# A nanobody against a Streptomyces DUF6233 protein

The target, a DUF6233 domain-containing protein from Streptomyces (possibly a single domain of it): MERTKPPPEWTIEMSLNGQTPLAVHTGTCTMGGKQARTREIGRDQAARAIADGVKACEFCRPDSELGILD

The starting nanobody (VHH): QVQLQESGGGLVQAGGSLRLSCAASGRTDSLSYMGWFRQAPGKEREFVAAVDLDYGTTYYADSVKGRFTISRDNAKNTVFLQMNSLKPEDTAVYYCAGRADYDDDGKYYIESYWGKGTQVTVSS

Folding the sequences together gives this model.
Amino acid sequence: MERTKPPPEWTIEMSLNGQTPLAVHTGTCTMGGKQARTREIGRDQAARAIADGVKACEFCRPDSELGILD
Amino acid sequence: QVQLQESGGGLVQAGGSLRLSCAASGRTDSLSYMGWFRQAPGKEREFVAAVDLDYGTTYYADSVKGRFTISRDNAKNTVFLQMNSLKPEDTAVYYCAGRADYDDDGKYYIESYWGKGTQVTVSS
């Protein structure tokens, strides 16, 4: 049994080769955001990634939490 | 492209049980997660439960832990949600959700899929 750290507010999930961002997630996402290929990122980084065209996860809706719908 | 079809919804008295099923069809070998979300009138859709189809790890919303159990068949094409000790607050449309991971000639991307939903109504 391990103690849990507070989840980050935002993560970015990367492809297998580490070169392609696949999605931005909230830190509590349960539909793929906790895999080994996720990296903790800040609010500004998450907003910038979504603005640059990285998919906002449809399950945890980081775009809604960031206020940048559309 | 994946299609998801829910079944098993209905009307049940508080304290009762229901079992939801979600059958996936299409490119089901690409599915990496399946799960359940729910939406009550006037509220946002909220997470209920999910399972990682590669590793079998399950996840639950705090509001359903100990009462709901997600499970799947060996082919990973169908998931079930066993709902016990139902409360009026569990009343909602329950949506099956799926995540697929694609590798099209080294181009990696993910897609999200949703069922049409099945109504669960818990009367007091």

The site was mostly loop. Binder Y33 in CDR1 lay against target M31 and G32, while binder F47 and Y59 met target T30. Binder F37, A97 and W114 gathered around target F59. In CDR3, R99 formed a salt bridge to E13 on a target strand, and Y108, I110 and S112 reached target S15, K55 and E58, respectively.

Numbering is sequential along each chain and follows no antibody scheme. Every replacement was in the binder, and each candidate was built on the best design so far and compared with it. All structures and outcomes here are computed predictions, which real binding may not follow.

## CDR3 and the surface around E13 and F59

Y108→W + S112→L was predicted to be strongly deleterious. Y108 had rested on target S15, and S112 on target E58 and F59. Both replacements added nonpolar bulk, which may have suited these partly polar surroundings poorly, but the candidate could not be placed reliably on the target.

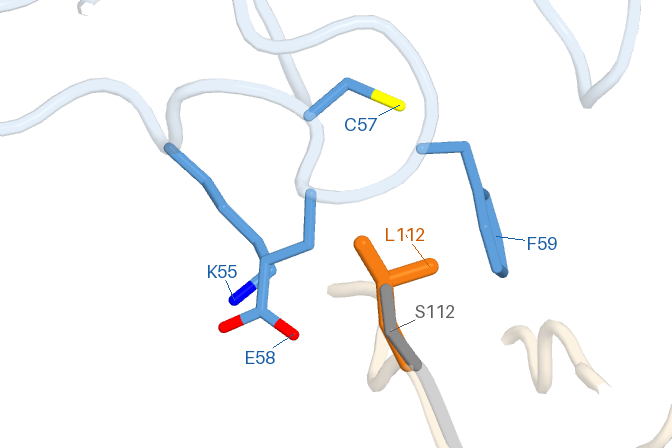
S112→L near target K55, E58 and F59, with the old side chain gray, the new one orange and target residues blue, as in all the close-ups. Dashes in these pictures mark polar contacts in a single prediction; the description keeps to bonds found in a majority of the models.

With R99→Y + S112→R, the modelled interface deteriorated sharply, leaving no dependable pose. Besides pairing with target E13, R99 had hydrogen-bonded to the backbone of target M31 and leaned on target F59. Tyrosine could not supply its charge, and arginine at 112 put a long cation where a small serine had been.

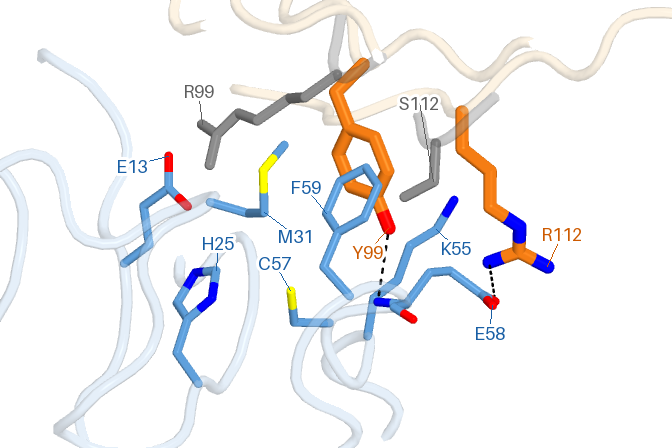
R99→Y + S112→R among target E13, M31, K55, E58 and F59.

Y59→W + R99→I greatly underperformed in silico. Tryptophan enlarged the CDR2 ring that met target T30, while isoleucine offered neither a charge nor a side-chain hydrogen bond at 99. The binding mode became uncertain.

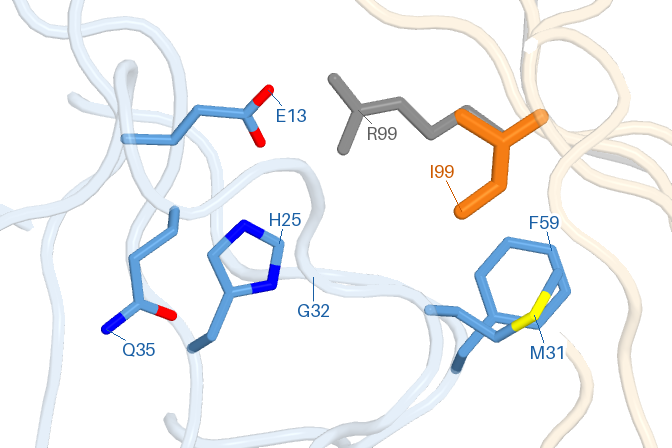
R99→I beside target E13, M31 and F59.

R99→N + S112→G was expected to give a weaker binder, also without a credible pose. Asparagine can donate hydrogen bonds but is short and neutral, a poor substitute in a salt bridge to target E13. Glycine removed the side chain facing target E58 and F59.

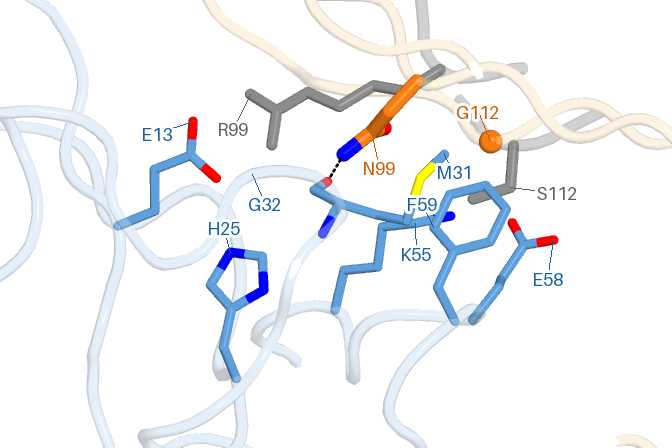
R99→N + S112→G with target E13, M31, E58 and F59.

## The M31 loop and the flank of CDR3

The modelled interface was far poorer after Y33→E + G98→E. Y33 had covered target M31 and G32, and G98 had only grazed target M31 and F59. No pose was well supported, but placing carboxylates against this largely nonpolar patch could have been costly, since they must shed water to fit.

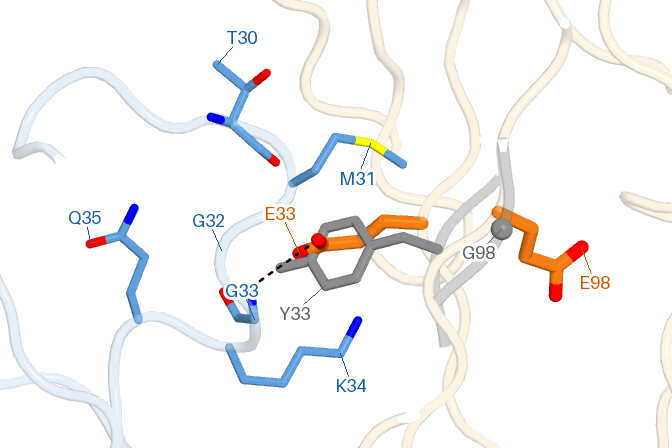
Y33→E + G98→E along target T30, M31, G32 and K34.

Y102→D + I110→A was predicted to be highly deleterious and left the complex ill-defined. Y102 had made no lasting target contact, whereas I110 had lain against target K55. Alanine reduced that contact surface, and the aspartate might have altered the shape or charge balance of CDR3.

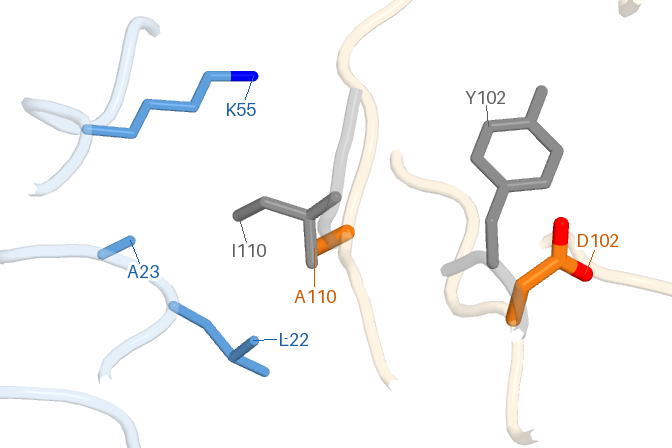
Y102→D + I110→A near target L22, A23 and K55.

A much weaker binder was expected from G98→D + Y109→L, and its orientation was unresolved. G98 had only brushed target M31 and F59, and Y109 target L22, so lost contacts explain little. Glycine may have been useful simply because it left room at the base of CDR3.

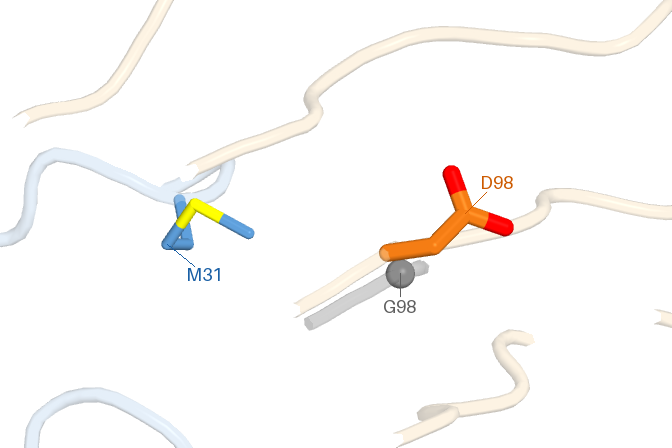
G98→D next to target M31.

R99→L + Y108→K fell far behind in silico, with no trustworthy pose. Leucine kept some of arginine's hydrocarbon character but could neither pair with target E13 nor hydrogen-bond to target M31. Lysine exchanged the ring on target S15 for a flexible positive charge.

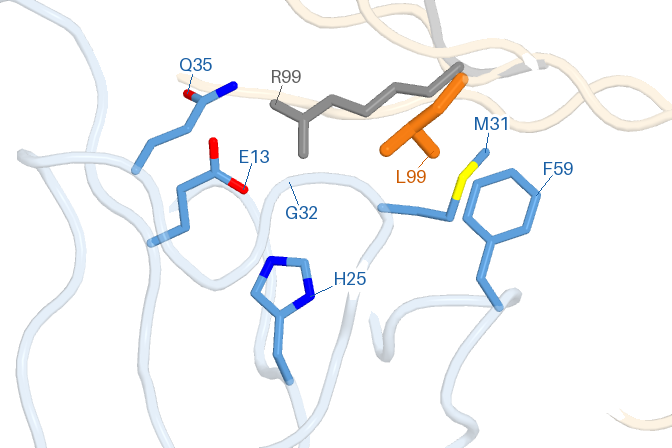
R99→L, laid onto the earlier design's pose, near target E13, M31 and F59.

Y108→E + I110→R was predicted to be beneficial, and this candidate became the best design so far. E108 kept the contact with target S15, added one with target L22, hydrogen-bonded to the backbone of target L16 and formed a salt bridge with R37 on a target helix. R110 gave up isoleucine's contact with target K55 to pair with target E13 and lie along L22, although it came near the like charge of target R37. The gain plausibly came from matching both target charges, with glutamate perhaps offsetting the repulsion between the arginines. Neither replacement was tried alone.

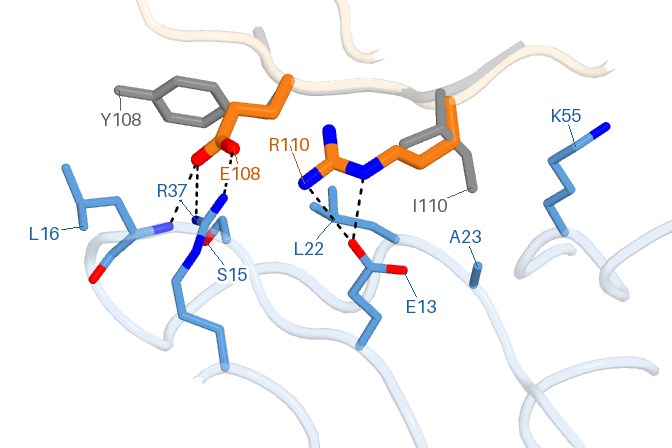
Y108→E + I110→R among target E13, S15, L16, L22, R37 and K55.

## The surfaces facing T30, M31 and K55

G35→N + D101→S, built on the design carrying E108 and R110, caused a large deterioration of the modelled interface. G35 had scarcely reached target M31, and D101 had sat near the like-charged target E13. Removing that repulsion might have helped, yet the pose became unreliable. Asparagine may have crowded the space beside target M31, or D101 may have supported its own loop.

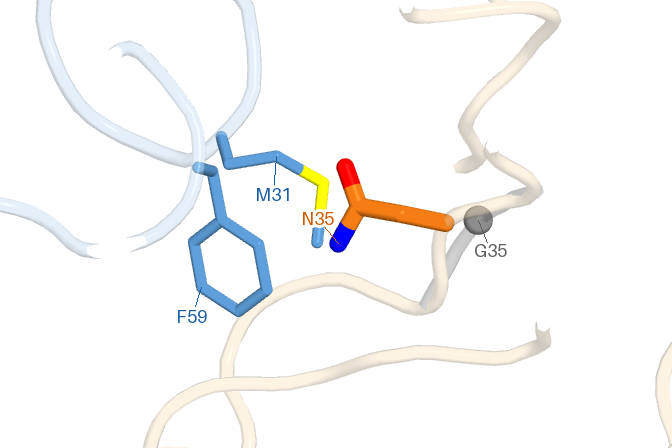
G35→N, laid onto the earlier design's pose, beside target M31 and F59.

Y33→K + A50→F underperformed in silico. K33 still touched target M31 but lacked tyrosine's contact with target G32. In CDR2, F50 pressed against target T30 and M31, which alanine had only skimmed, while binder F47 lost its contact with T30. The new ring may have displaced existing packing.

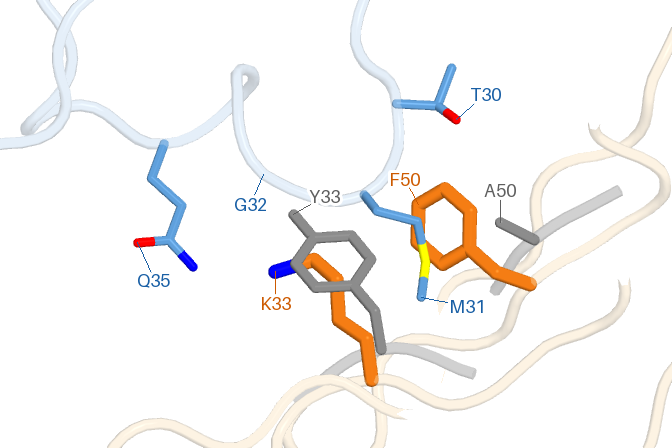
Y33→K + A50→F against target T30, M31 and G32.

A50→S + S112→L was expected to bind far more weakly. S50 gained a hydrogen bond to the backbone of target T30, and L112 retained serine's contacts with target E58 and F59. Binder R110 slipped off target L22, but these modest changes do not account for so large a decline.

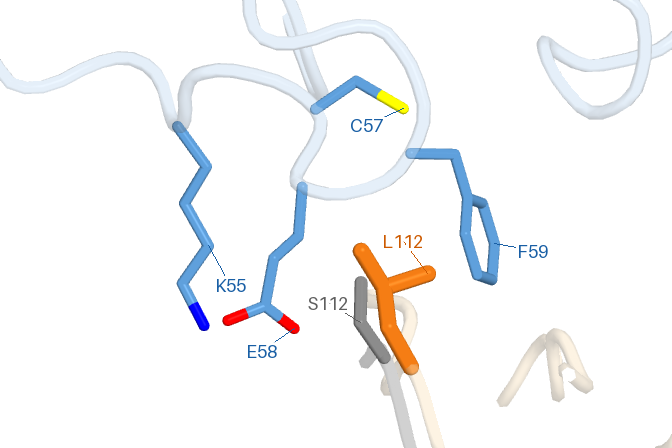
S112→L beside target K55, E58 and F59.

The prediction for G35→D + R99→K was severely deleterious, with no settled binding mode. R99 had been engaging target E13, M31 and F59 and, in this background, hydrogen-bonding to target Q35. Lysine preserved the charge but not the flat guanidinium group that can serve several partners at once. An aspartate close to target M31 could equally have been responsible.

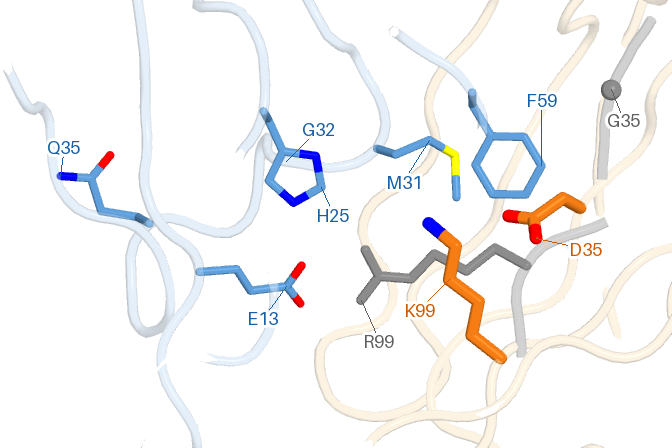
G35→D + R99→K among target E13, M31, Q35 and F59.

The modelled interface deteriorated with R110→T + S112→E. T110 hydrogen-bonded to target K55 but lost arginine's contacts with target E13 and L22. E112 formed a salt bridge with target K55 and a hydrogen bond to the backbone of target E58, while approaching that residue's negative charge. Binder R99 also lost its hydrogen bond to target M31. The new bonds apparently did not repay these costs.

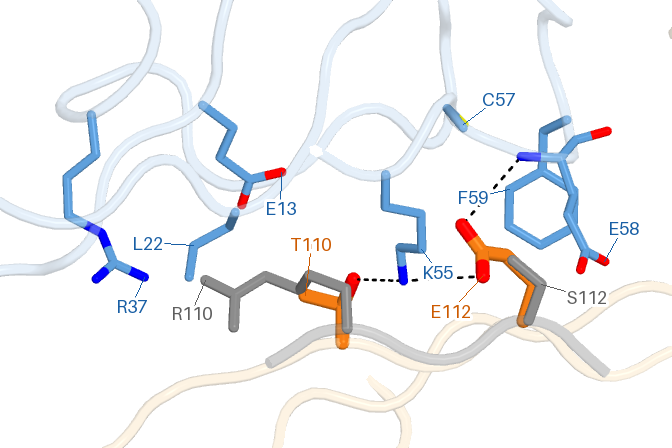
R110→T + S112→E with target E13, L22, R37, K55 and E58.

Y33→M + S112→R underperformed by a wide margin in silico. M33 held target M31 but not G32, and R112 kept target F59, left E58 and approached the positive target K55. Binder R99 shifted toward the backbone of target K34, losing both its salt bridge to target E13 and its contact with F59. Repulsion at the edge may have disturbed the centre, although either replacement could have caused the shift.

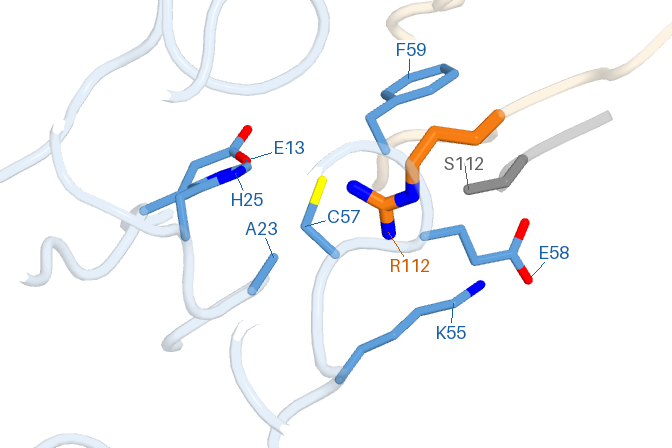
S112→R near target E13, K55, E58 and F59.

## CDR1, CDR2 and the sides of CDR3

Y33→S + E108→Y was predicted to be very deleterious. The small S33 reached target M31 but not G32. Tyrosine at 108 touched target S15 and L16 but lacked glutamate's backbone hydrogen bond and its salt bridge to target R37, and binder R110 drew away from target L22. This suggested that E108 and R110 worked together, though the serine confounded the comparison.

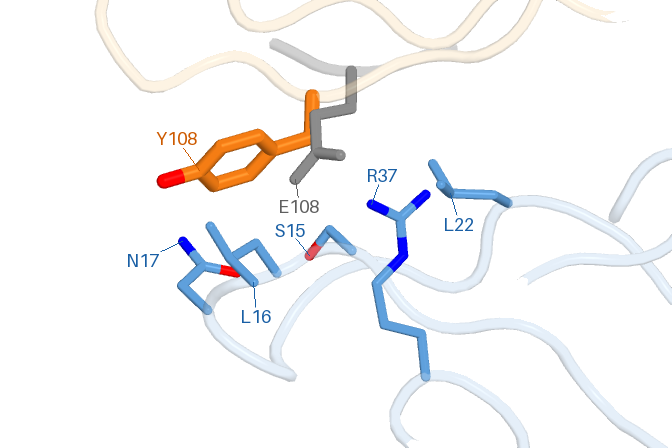
E108→Y facing target S15, L16, L22 and R37.

Y33→K + Y55→D was expected to make a stronger binder, and both replacements were carried into the new best design so far. Where tyrosine had simply lain on the loop, K33 hydrogen-bonded to the backbone of target T30 and G32 while still touching M31. Lysine suits such a place because its chain can pack while its amino group reaches backbone carbonyls. Position 55 made no persistent contact before or after, but its CDR2 neighbours D52 and D54 gained salt bridges to target K34, so D55 may have acted indirectly. K33 had not made these hydrogen bonds alongside F50, so any benefit from it probably depended on its surroundings.

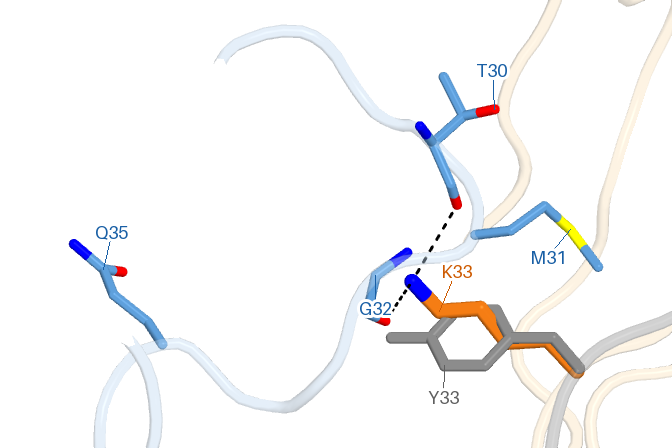
Y33→K against target T30, M31 and G32.

After K33→Y + E108→Y, the modelled interface deteriorated greatly. Y33 contacted target M31, G32 and Q35 without lysine's backbone hydrogen bonds. Y108 met target S15 and N17 but gave up the bonds to target L16 and R37. Aromatic contact seemingly could not compensate for the lost polar bonds, although the share of each position was unknown.

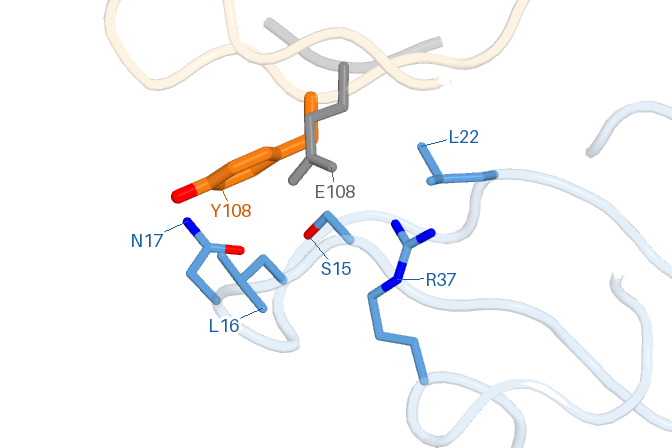
E108→Y near target S15, L16, N17 and R37.

G98→A + S112→D underperformed in silico. Like glycine, A98 only brushed target M31 and F59. D112 added a salt bridge to target K55 and a hydrogen bond to the backbone of target E58, but sat near that residue's carboxylate. Binder R110 moved toward target K55 and off L22, and binder R99 lost its packing against target M31. As with E112, a new salt bridge came with like-charge crowding and losses elsewhere.

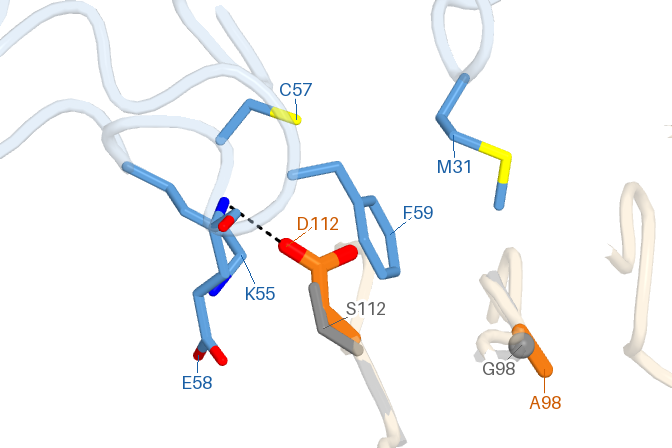
G98→A + S112→D with target M31, K55, E58 and F59.

## The whole interface

The best design overall carried Y33→K + Y55→D + Y108→E + I110→R: QVQLQESGGGLVQAGGSLRLSCAASGRTDSLSKMGWFRQAPGKEREFVAAVDLDDGTTYYADSVKGRFTISRDNAKNTVFLQMNSLKPEDTAVYYCAGRADYDDDGKEYRESYWGKGTQVTVSS

It far outperformed the starting nanobody in silico, and its interface was predicted with moderate confidence. Some like charges remained close: binder R45 to target R61, binder D101 to target E13, and binder R110 to target R37.

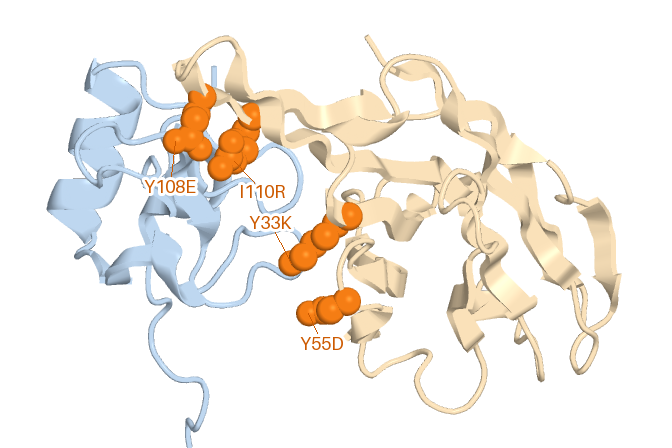
The final complex, with the target pale blue, the binder pale orange and the side chains that differ from the start as orange spheres.

The predictions favored a nonpolar centre surrounded by matched charges. Binder F37, A97 and W114 enclosed target F59, and binder F47 and Y59 covered target T30. Arginine was preferred at 99, where it linked target E13, M31 and F59; every candidate that replaced it did worse, even with lysine. At the rim, the favored pairings were glutamate at 108 for target R37 and the L16 backbone, arginine at 110 for target E13 and L22, and lysine at 33 for the backbone of target T30 and G32. An acidic CDR2, with D52 and D54 accompanied by D55, suited target K34.

The predictions also favored keeping glycine at binder positions 35 and 98, alanine at 50 and serine at 112. They argued against bulk or charge in those small positions, particularly at 112, where either charge faced a like one in target K55 or E58. Because replacements always came in pairs, these preferences are inferences from combinations, and a new contact was a poor guide whenever established ones were lost with it.